# A minibinder against an Arm DNA-binding domain

We start with a 65-residue minibinder resting against an Arm DNA-binding domain-containing protein from Bacteroidales. All the structures and binding outcomes we discuss are computed, and none is measured.

The target: MKELSNTKVTVRLRKVEDRKEWYLYIESYPVFVTGKKQPQRIREYLNRIVTTVEWDKTRTARTEADGSKTYKPKRNDNGLIICRSEINQESILYADGVRKLHQREYDNADLYSDTETAQAEQKECSL

The starting design: SLYDYDPNDPDVNLVYRMAEGMNEREFMRALRRLRREGRMPEELEDWSERELRELYRVMRRYIAQ

The binder's acidic loop, E42 through D46, faces a group of target arginines that includes R12, R41 and R62. Binder W47 and helix 3 cover target K8, Y29, P30 and F32, while binder N13 and Y16 lie against target Q38. Each step makes one edit to the working design, the best so far, and is compared with it.

## The loops facing target Q38, K8 and R12

We begin with N to S at position 13, where the binder's asparagine hydrogen-bonds to target Q38 and packs against it. The edit is predicted to impair binding. Serine makes a backbone hydrogen bond to Q38 but seems too short to reproduce the side-chain contacts. We keep asparagine.

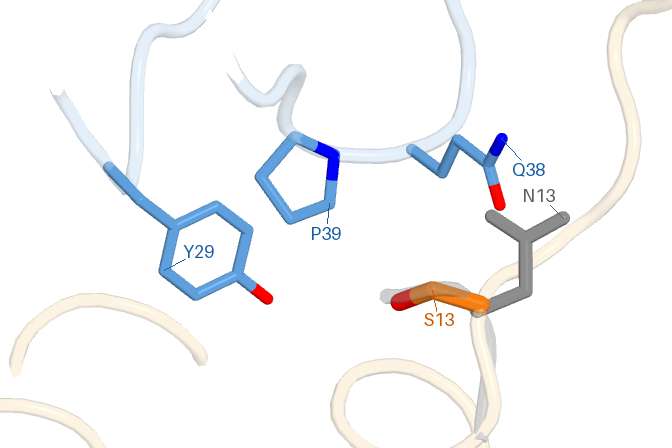
N to S at position 13 with target Y29, Q38 and P39; in the close-ups, the old side chain is gray, the new one orange and target residues blue. Throughout, dashed lines are the polar contacts of just the one model drawn; the text goes by what most predictions agree on, which may be fewer bonds.

Next is W to F at position 47, a loop residue lying against target K8 and Y29. The modelled interface improves, and F47 enters the working design. Phenylalanine keeps both partners, and binder D46 gains a backbone hydrogen bond to target K8 and packing on T10. Binder E42 trades target R12 for R41, while binder M59 leaves target Y29. The smaller ring may let the loop settle more closely.

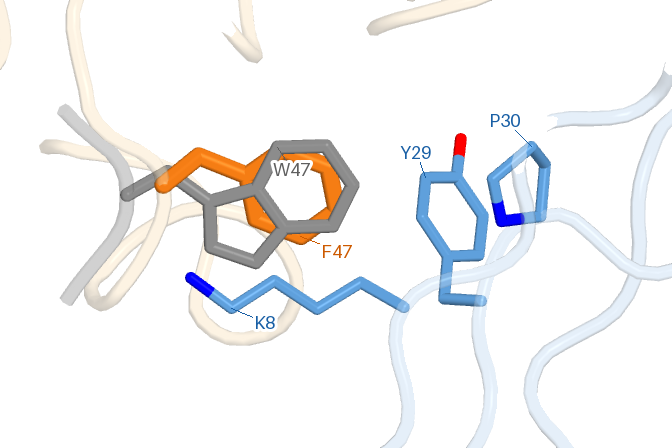
W to F at position 47, with target K8, Y29 and P30.

Next door, we try D to L at position 46. The aspartate forms salt bridges with target R12 and R75, besides touching K8 and T10. The predicted effect is strongly negative. Leucine reaches the same residues but cannot pair with their charges, and binder G38 loses its backbone bond to target T63. Charge probably matters here, so D46 stays.

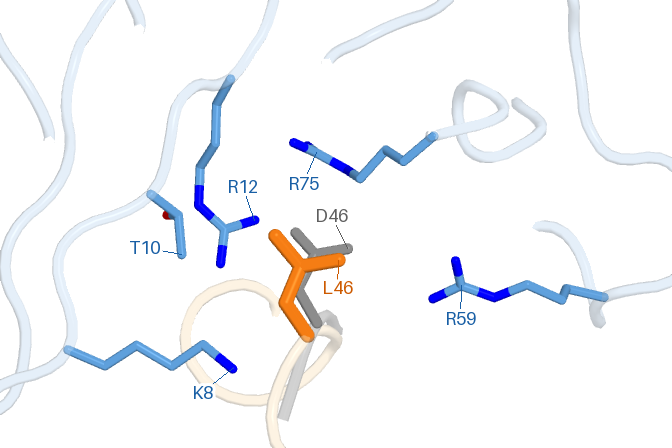
D to L at position 46, with target K8, T10, R12, R59 and R75.

## The end of helix 3 and the binder's loops

Now take R to F at position 61, in helix 3, where the arginine has no lasting target contact in the working design. The modelled interaction gets weaker, and we retain R61. Phenylalanine does pack against target L4, so an added contact is no guarantee of progress.

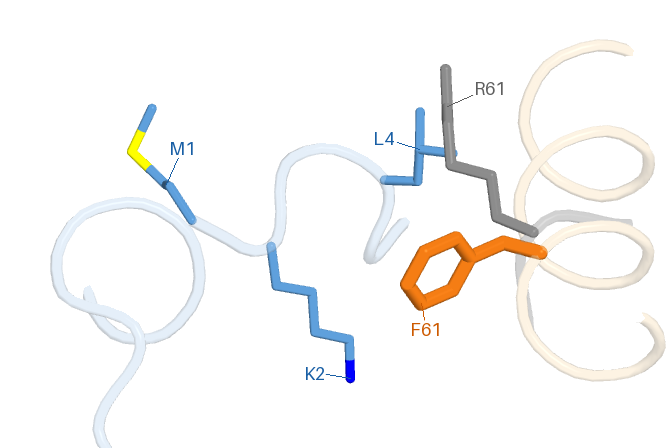
R to F at position 61, with target M1, K2 and L4.

The following step is M to F at position 40. This loop methionine hydrogen-bonds to target R62 through its backbone. The modelled interface deteriorates. That bond survives and binder N13 gains a backbone bond to target Q38, but binder E42 loses its salt bridge to target R43. Perhaps the rigid ring disturbs the loop's shape.

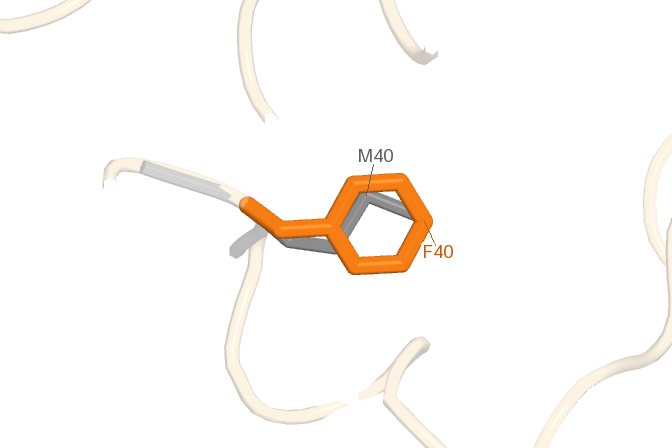
M to F at position 40, with no target residue near enough to draw.

We return to the asparagine bonded to target Q38, with N to H at position 13. This is predicted to impair binding severely. The variant cannot be placed on the target with confidence, so we have no new contacts to interpret.

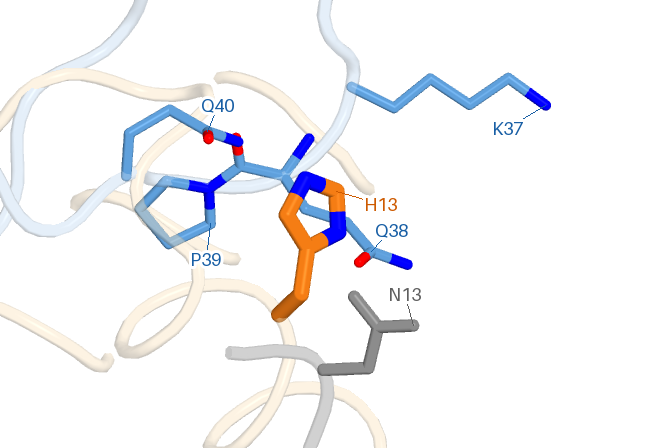
N to H at position 13, overlaid on the earlier pose, with target K37, Q38, P39 and Q40.

Then comes M to W at position 40, again replacing the methionine whose backbone holds target R62. The modelled interaction gets much weaker. The backbone bond persists and binder E42 swaps target R43 for R12, while binder E45 loses its salt bridge to target R62. With the larger ring faring worse than phenylalanine, bulk may be distorting the acidic loop. M40 remains.

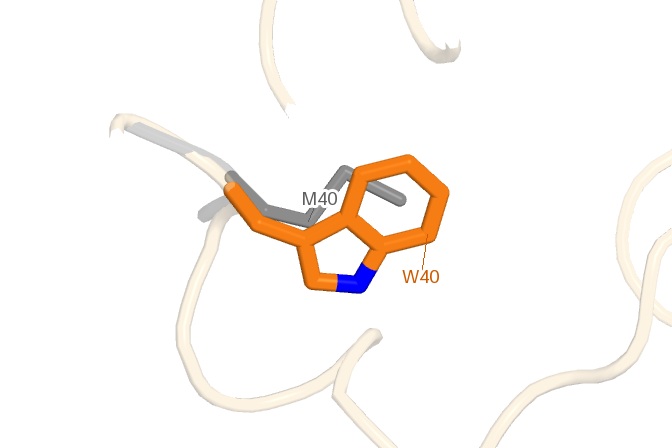
M to W at position 40, with no target residue within drawing range.

What about N to Y at position 13, in place of the amide that meets target Q38? The predicted effect is strongly negative. As with histidine, no reliable pose emerges, which suggests that this site accommodates rings poorly.

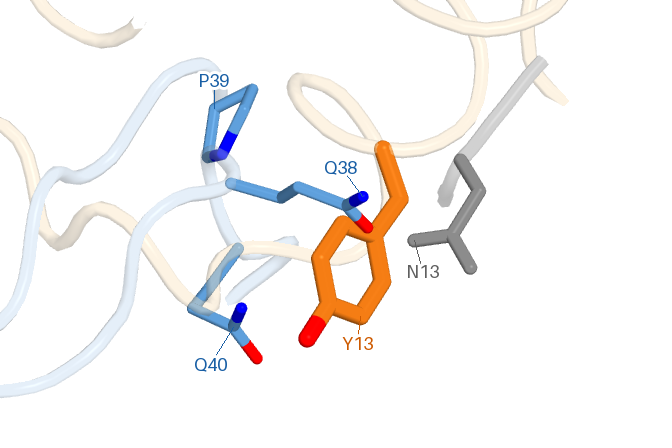
N to Y at position 13, overlaid on the earlier pose, with target Q38, P39 and Q40.

In helix 3, we make Y to L at position 62, where the tyrosine packs against target F32 and K37. The modelled interface deteriorates. Leucine still touches F32 but meets K37 through a backbone hydrogen bond, and binder N13 stops packing on target Q38. A broad aromatic face probably covers this patch better, and we keep Y62.

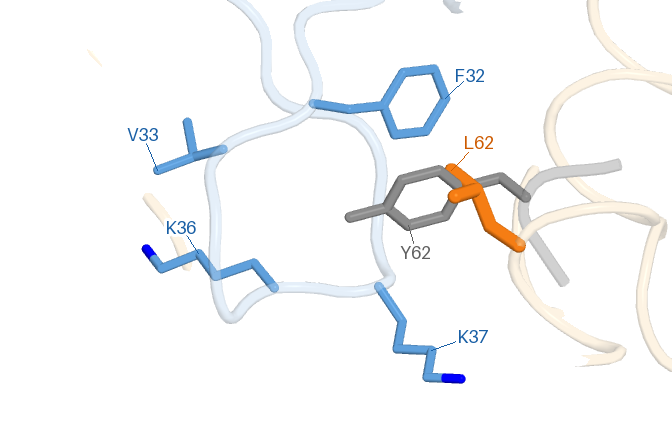
Y to L at position 62, with target F32, V33, K36 and K37.

Near the binder's N-terminus is L to R at position 2, a residue without a stable target partner. The edit is predicted to impair binding and is dropped. Arginine finds no partner either. Binder E42 regains target R12 and binder V58 leaves target S5, but these distant shifts offer no clear explanation.

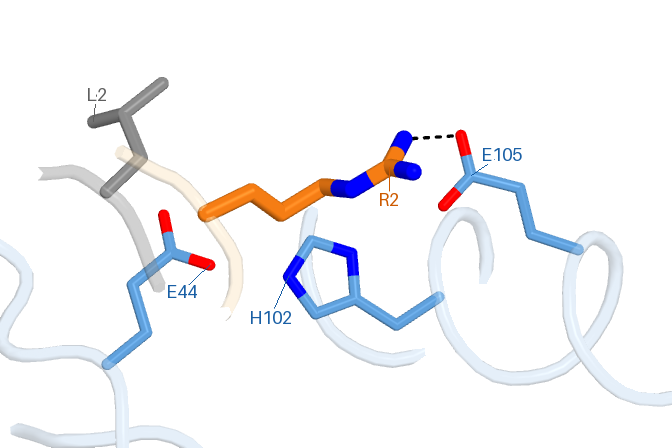
L to R at position 2, with target E44, H102 and E105.

Now consider G to F at position 38. This loop glycine pairs with target T63, backbone to backbone. The modelled interaction gets far weaker, and the variant has no dependable pose. Glycine allows close approach and unusual backbone angles, either of which may be needed here, so it stays.

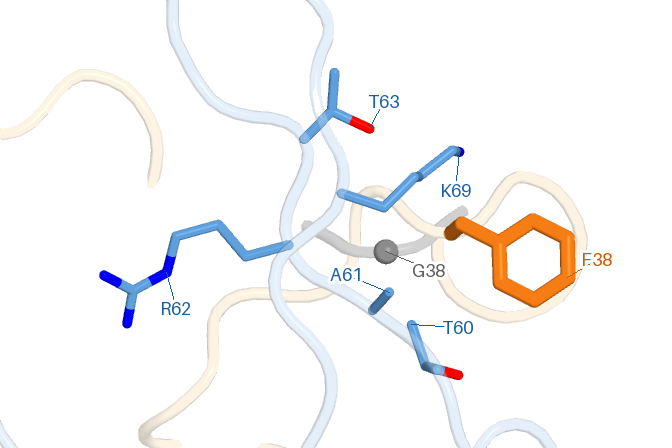
G to F at position 38, with target T60, A61, R62, T63 and K69.

## Helix 3 and the two N-termini

Our next edit is V to T at position 58, where valine nestles against target S5, N6 and F32. The predicted effect is essentially neutral. Threonine, similar in shape, keeps the packing on S5 and F32 and hydrogen-bonds to N6. That bond may merely repay the cost of taking a hydroxyl out of water. We stay with valine.

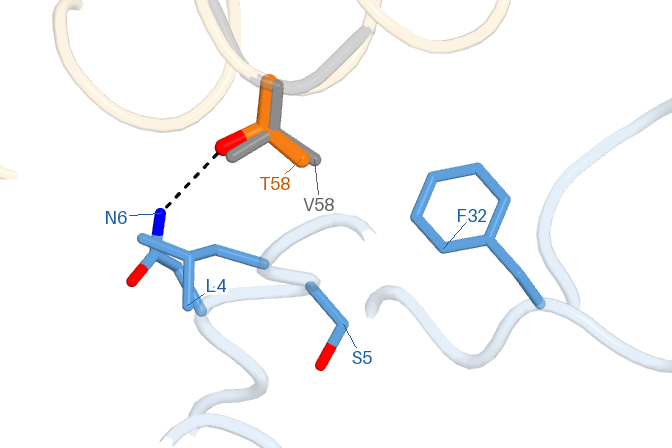
V to T at position 58, with target L4, S5, N6 and F32.

One helical turn back, we try E to Q at position 54. The glutamate only grazes target N6. This is predicted to improve binding, so Q54 joins F47 in the working design. Glutamine packs against target L4, and binder M59 returns to target Y29. A neutral amide is plausibly easier to seat beside a leucine than a charged group.

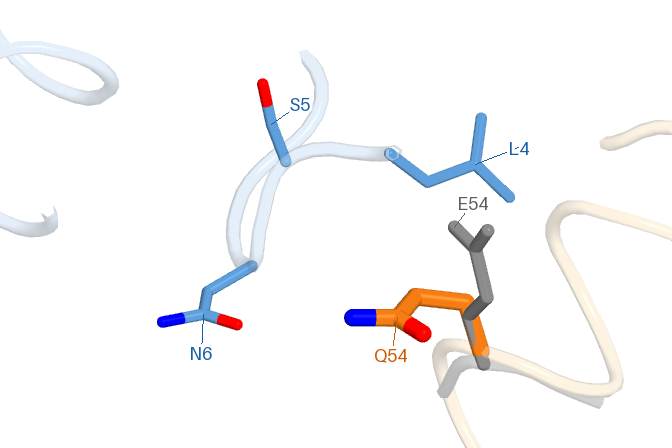
E to Q at position 54, with target L4, S5 and N6.

Then we have Y to E at position 3, a loop residue making no persistent contact with the target. The modelled interface is about as good as before. Glutamate is equally unengaged, which probably explains the indifference, and Y3 is retained.

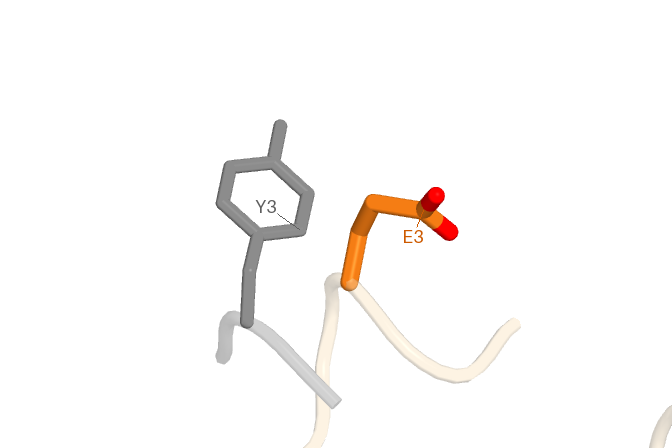
Y to E at position 3, with the old binder overlaid on the new pose and no target residue close enough to draw.

## Around target R62, Q38 and Y29

Back in the acidic loop, we make E to Y at position 45. The glutamate forms salt bridges with target R12 and R62, packs on R62 and K72, and has a backbone bond to R59. The modelled interface deteriorates sharply. Tyrosine packs on target R59 and K72 and bonds to the T60 backbone, but the salt bridges vanish, a likely cause. Binder D46 and M59 also lose packing on target T10 and Y29, respectively.

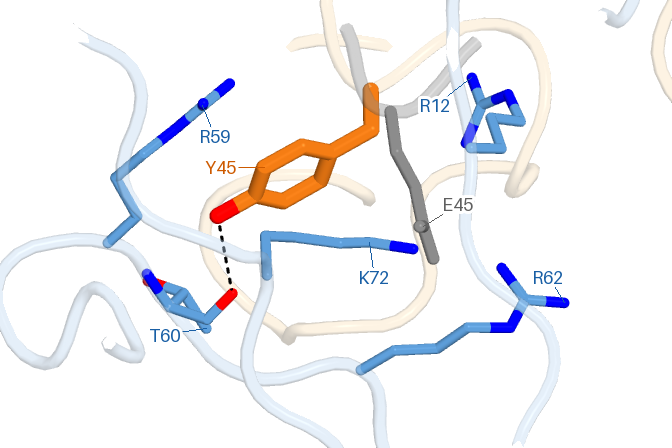
E to Y at position 45, with target R12, R59, T60, R62 and K72.

Next comes N to F at position 13. In the current working design, the asparagine hydrogen-bonds to target Y29, Q38 and P39 and packs on the latter two. The edit is predicted to impair binding greatly. Only packing on Q38 survives at this position. Taken with serine, histidine and tyrosine, this suggests a site suited to a compact amide.

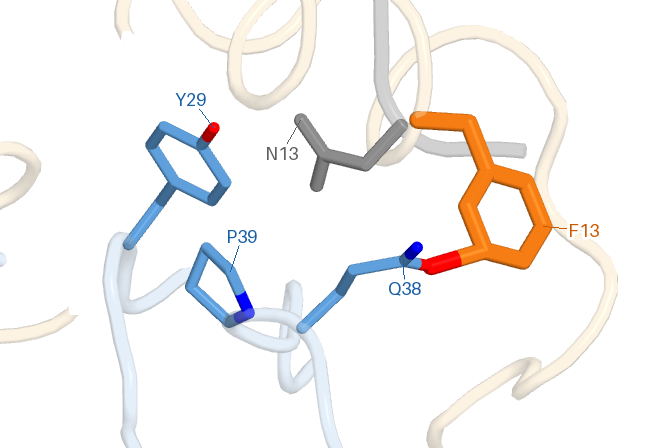
N to F at position 13, with target Y29, Q38 and P39.

With E to R at position 45, we reverse the charge that pairs with target R12 and R62. The predicted effect is heavily negative. Arginine packs on target R62 and K72 and hydrogen-bonds to T60, T70 and K72, yet forms no salt bridge, and binder E42 loses its bridge to target R41. Both replacements point to a need for negative charge, so E45 stays.

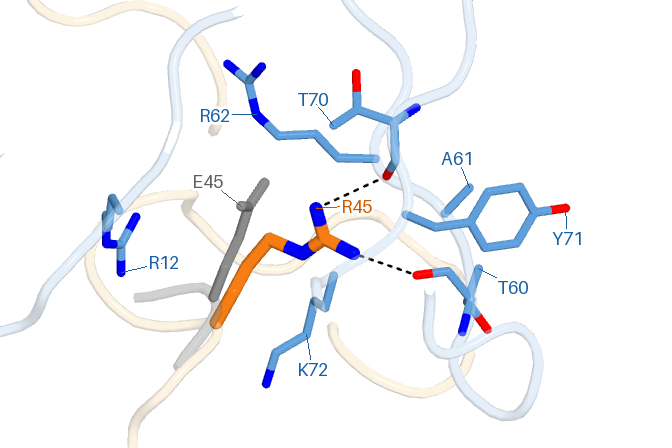
E to R at position 45, with target R12, T60, A61, R62, T70, Y71 and K72.

In helix 3, we try L to F at position 55, where leucine rests on target Y29 and P30. The modelled interaction gets stronger, and F55 is carried forward. Phenylalanine has the same partners, and its flat ring may fit tyrosine and proline better. The gain comes despite lost packing between binder Y16 and target P39, and lost salt bridges from binder E43 and E45 to target R41 and R12, respectively.

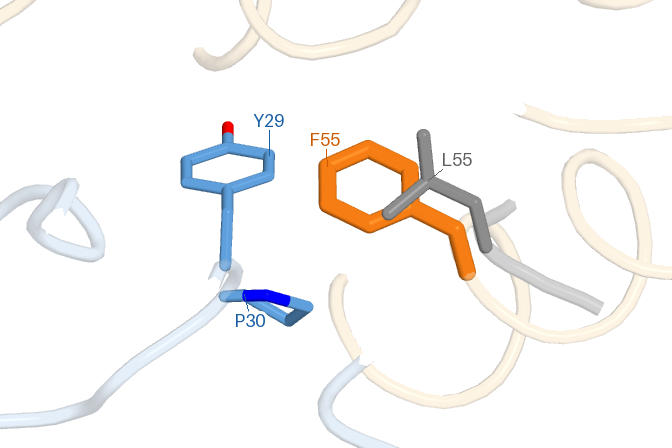
L to F at position 55, with target Y29 and P30.

We turn to D to Y at position 11, a loop residue whose backbone hydrogen-bonds to target Q38. The predicted effect is negative, and we keep D11. The binder shifts its pose, leaving tyrosine just brushing target R62. Salt bridges form elsewhere, but binder positions 11 and 13 both lose their backbone bonds to target Q38, which may outweigh them.

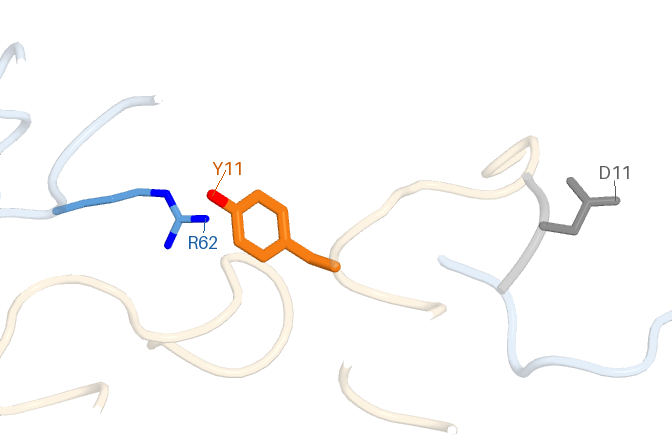
D to Y at position 11, with target R62 and the old binder overlaid on the new pose.

## The whole interface

The best design carries W to F at position 47, E to Q at position 54 and L to F at position 55. It is predicted to bind far better than the starting design, with a confidently modelled interface.

Its sequence: SLYDYDPNDPDVNLVYRMAEGMNEREFMRALRRLRREGRMPEELEDFSERELRQFYRVMRRYIAQ

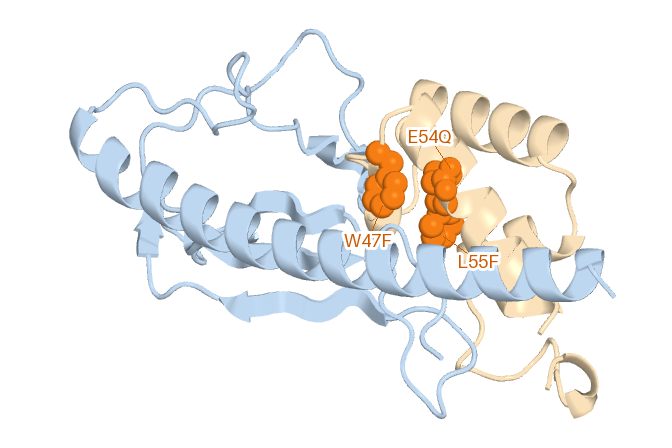
The final complex, with the target pale blue, the binder pale orange and side chains that differ from the start as orange spheres.

So what does this target want? The predictions favor aromatic cover over its K8, Y29, P30 and F32, supplied by binder F47, F55 and Y62. Helix 3 takes valine or threonine at position 58 and does better with glutamine than glutamate at 54, although Q54 has no steady contact in the final model.

Facing the target's arginines, the predictions favor an acidic loop, particularly binder E45 and D46, with glycine at 38 and methionine at 40 making backbone bonds to target T63 and R62. Beside target Q38, they favor asparagine at binder position 13. They argue against rings at binder positions 11, 13, 38 and 40, and against giving up the negative charge at 45 or 46, even for a side chain that makes new contacts.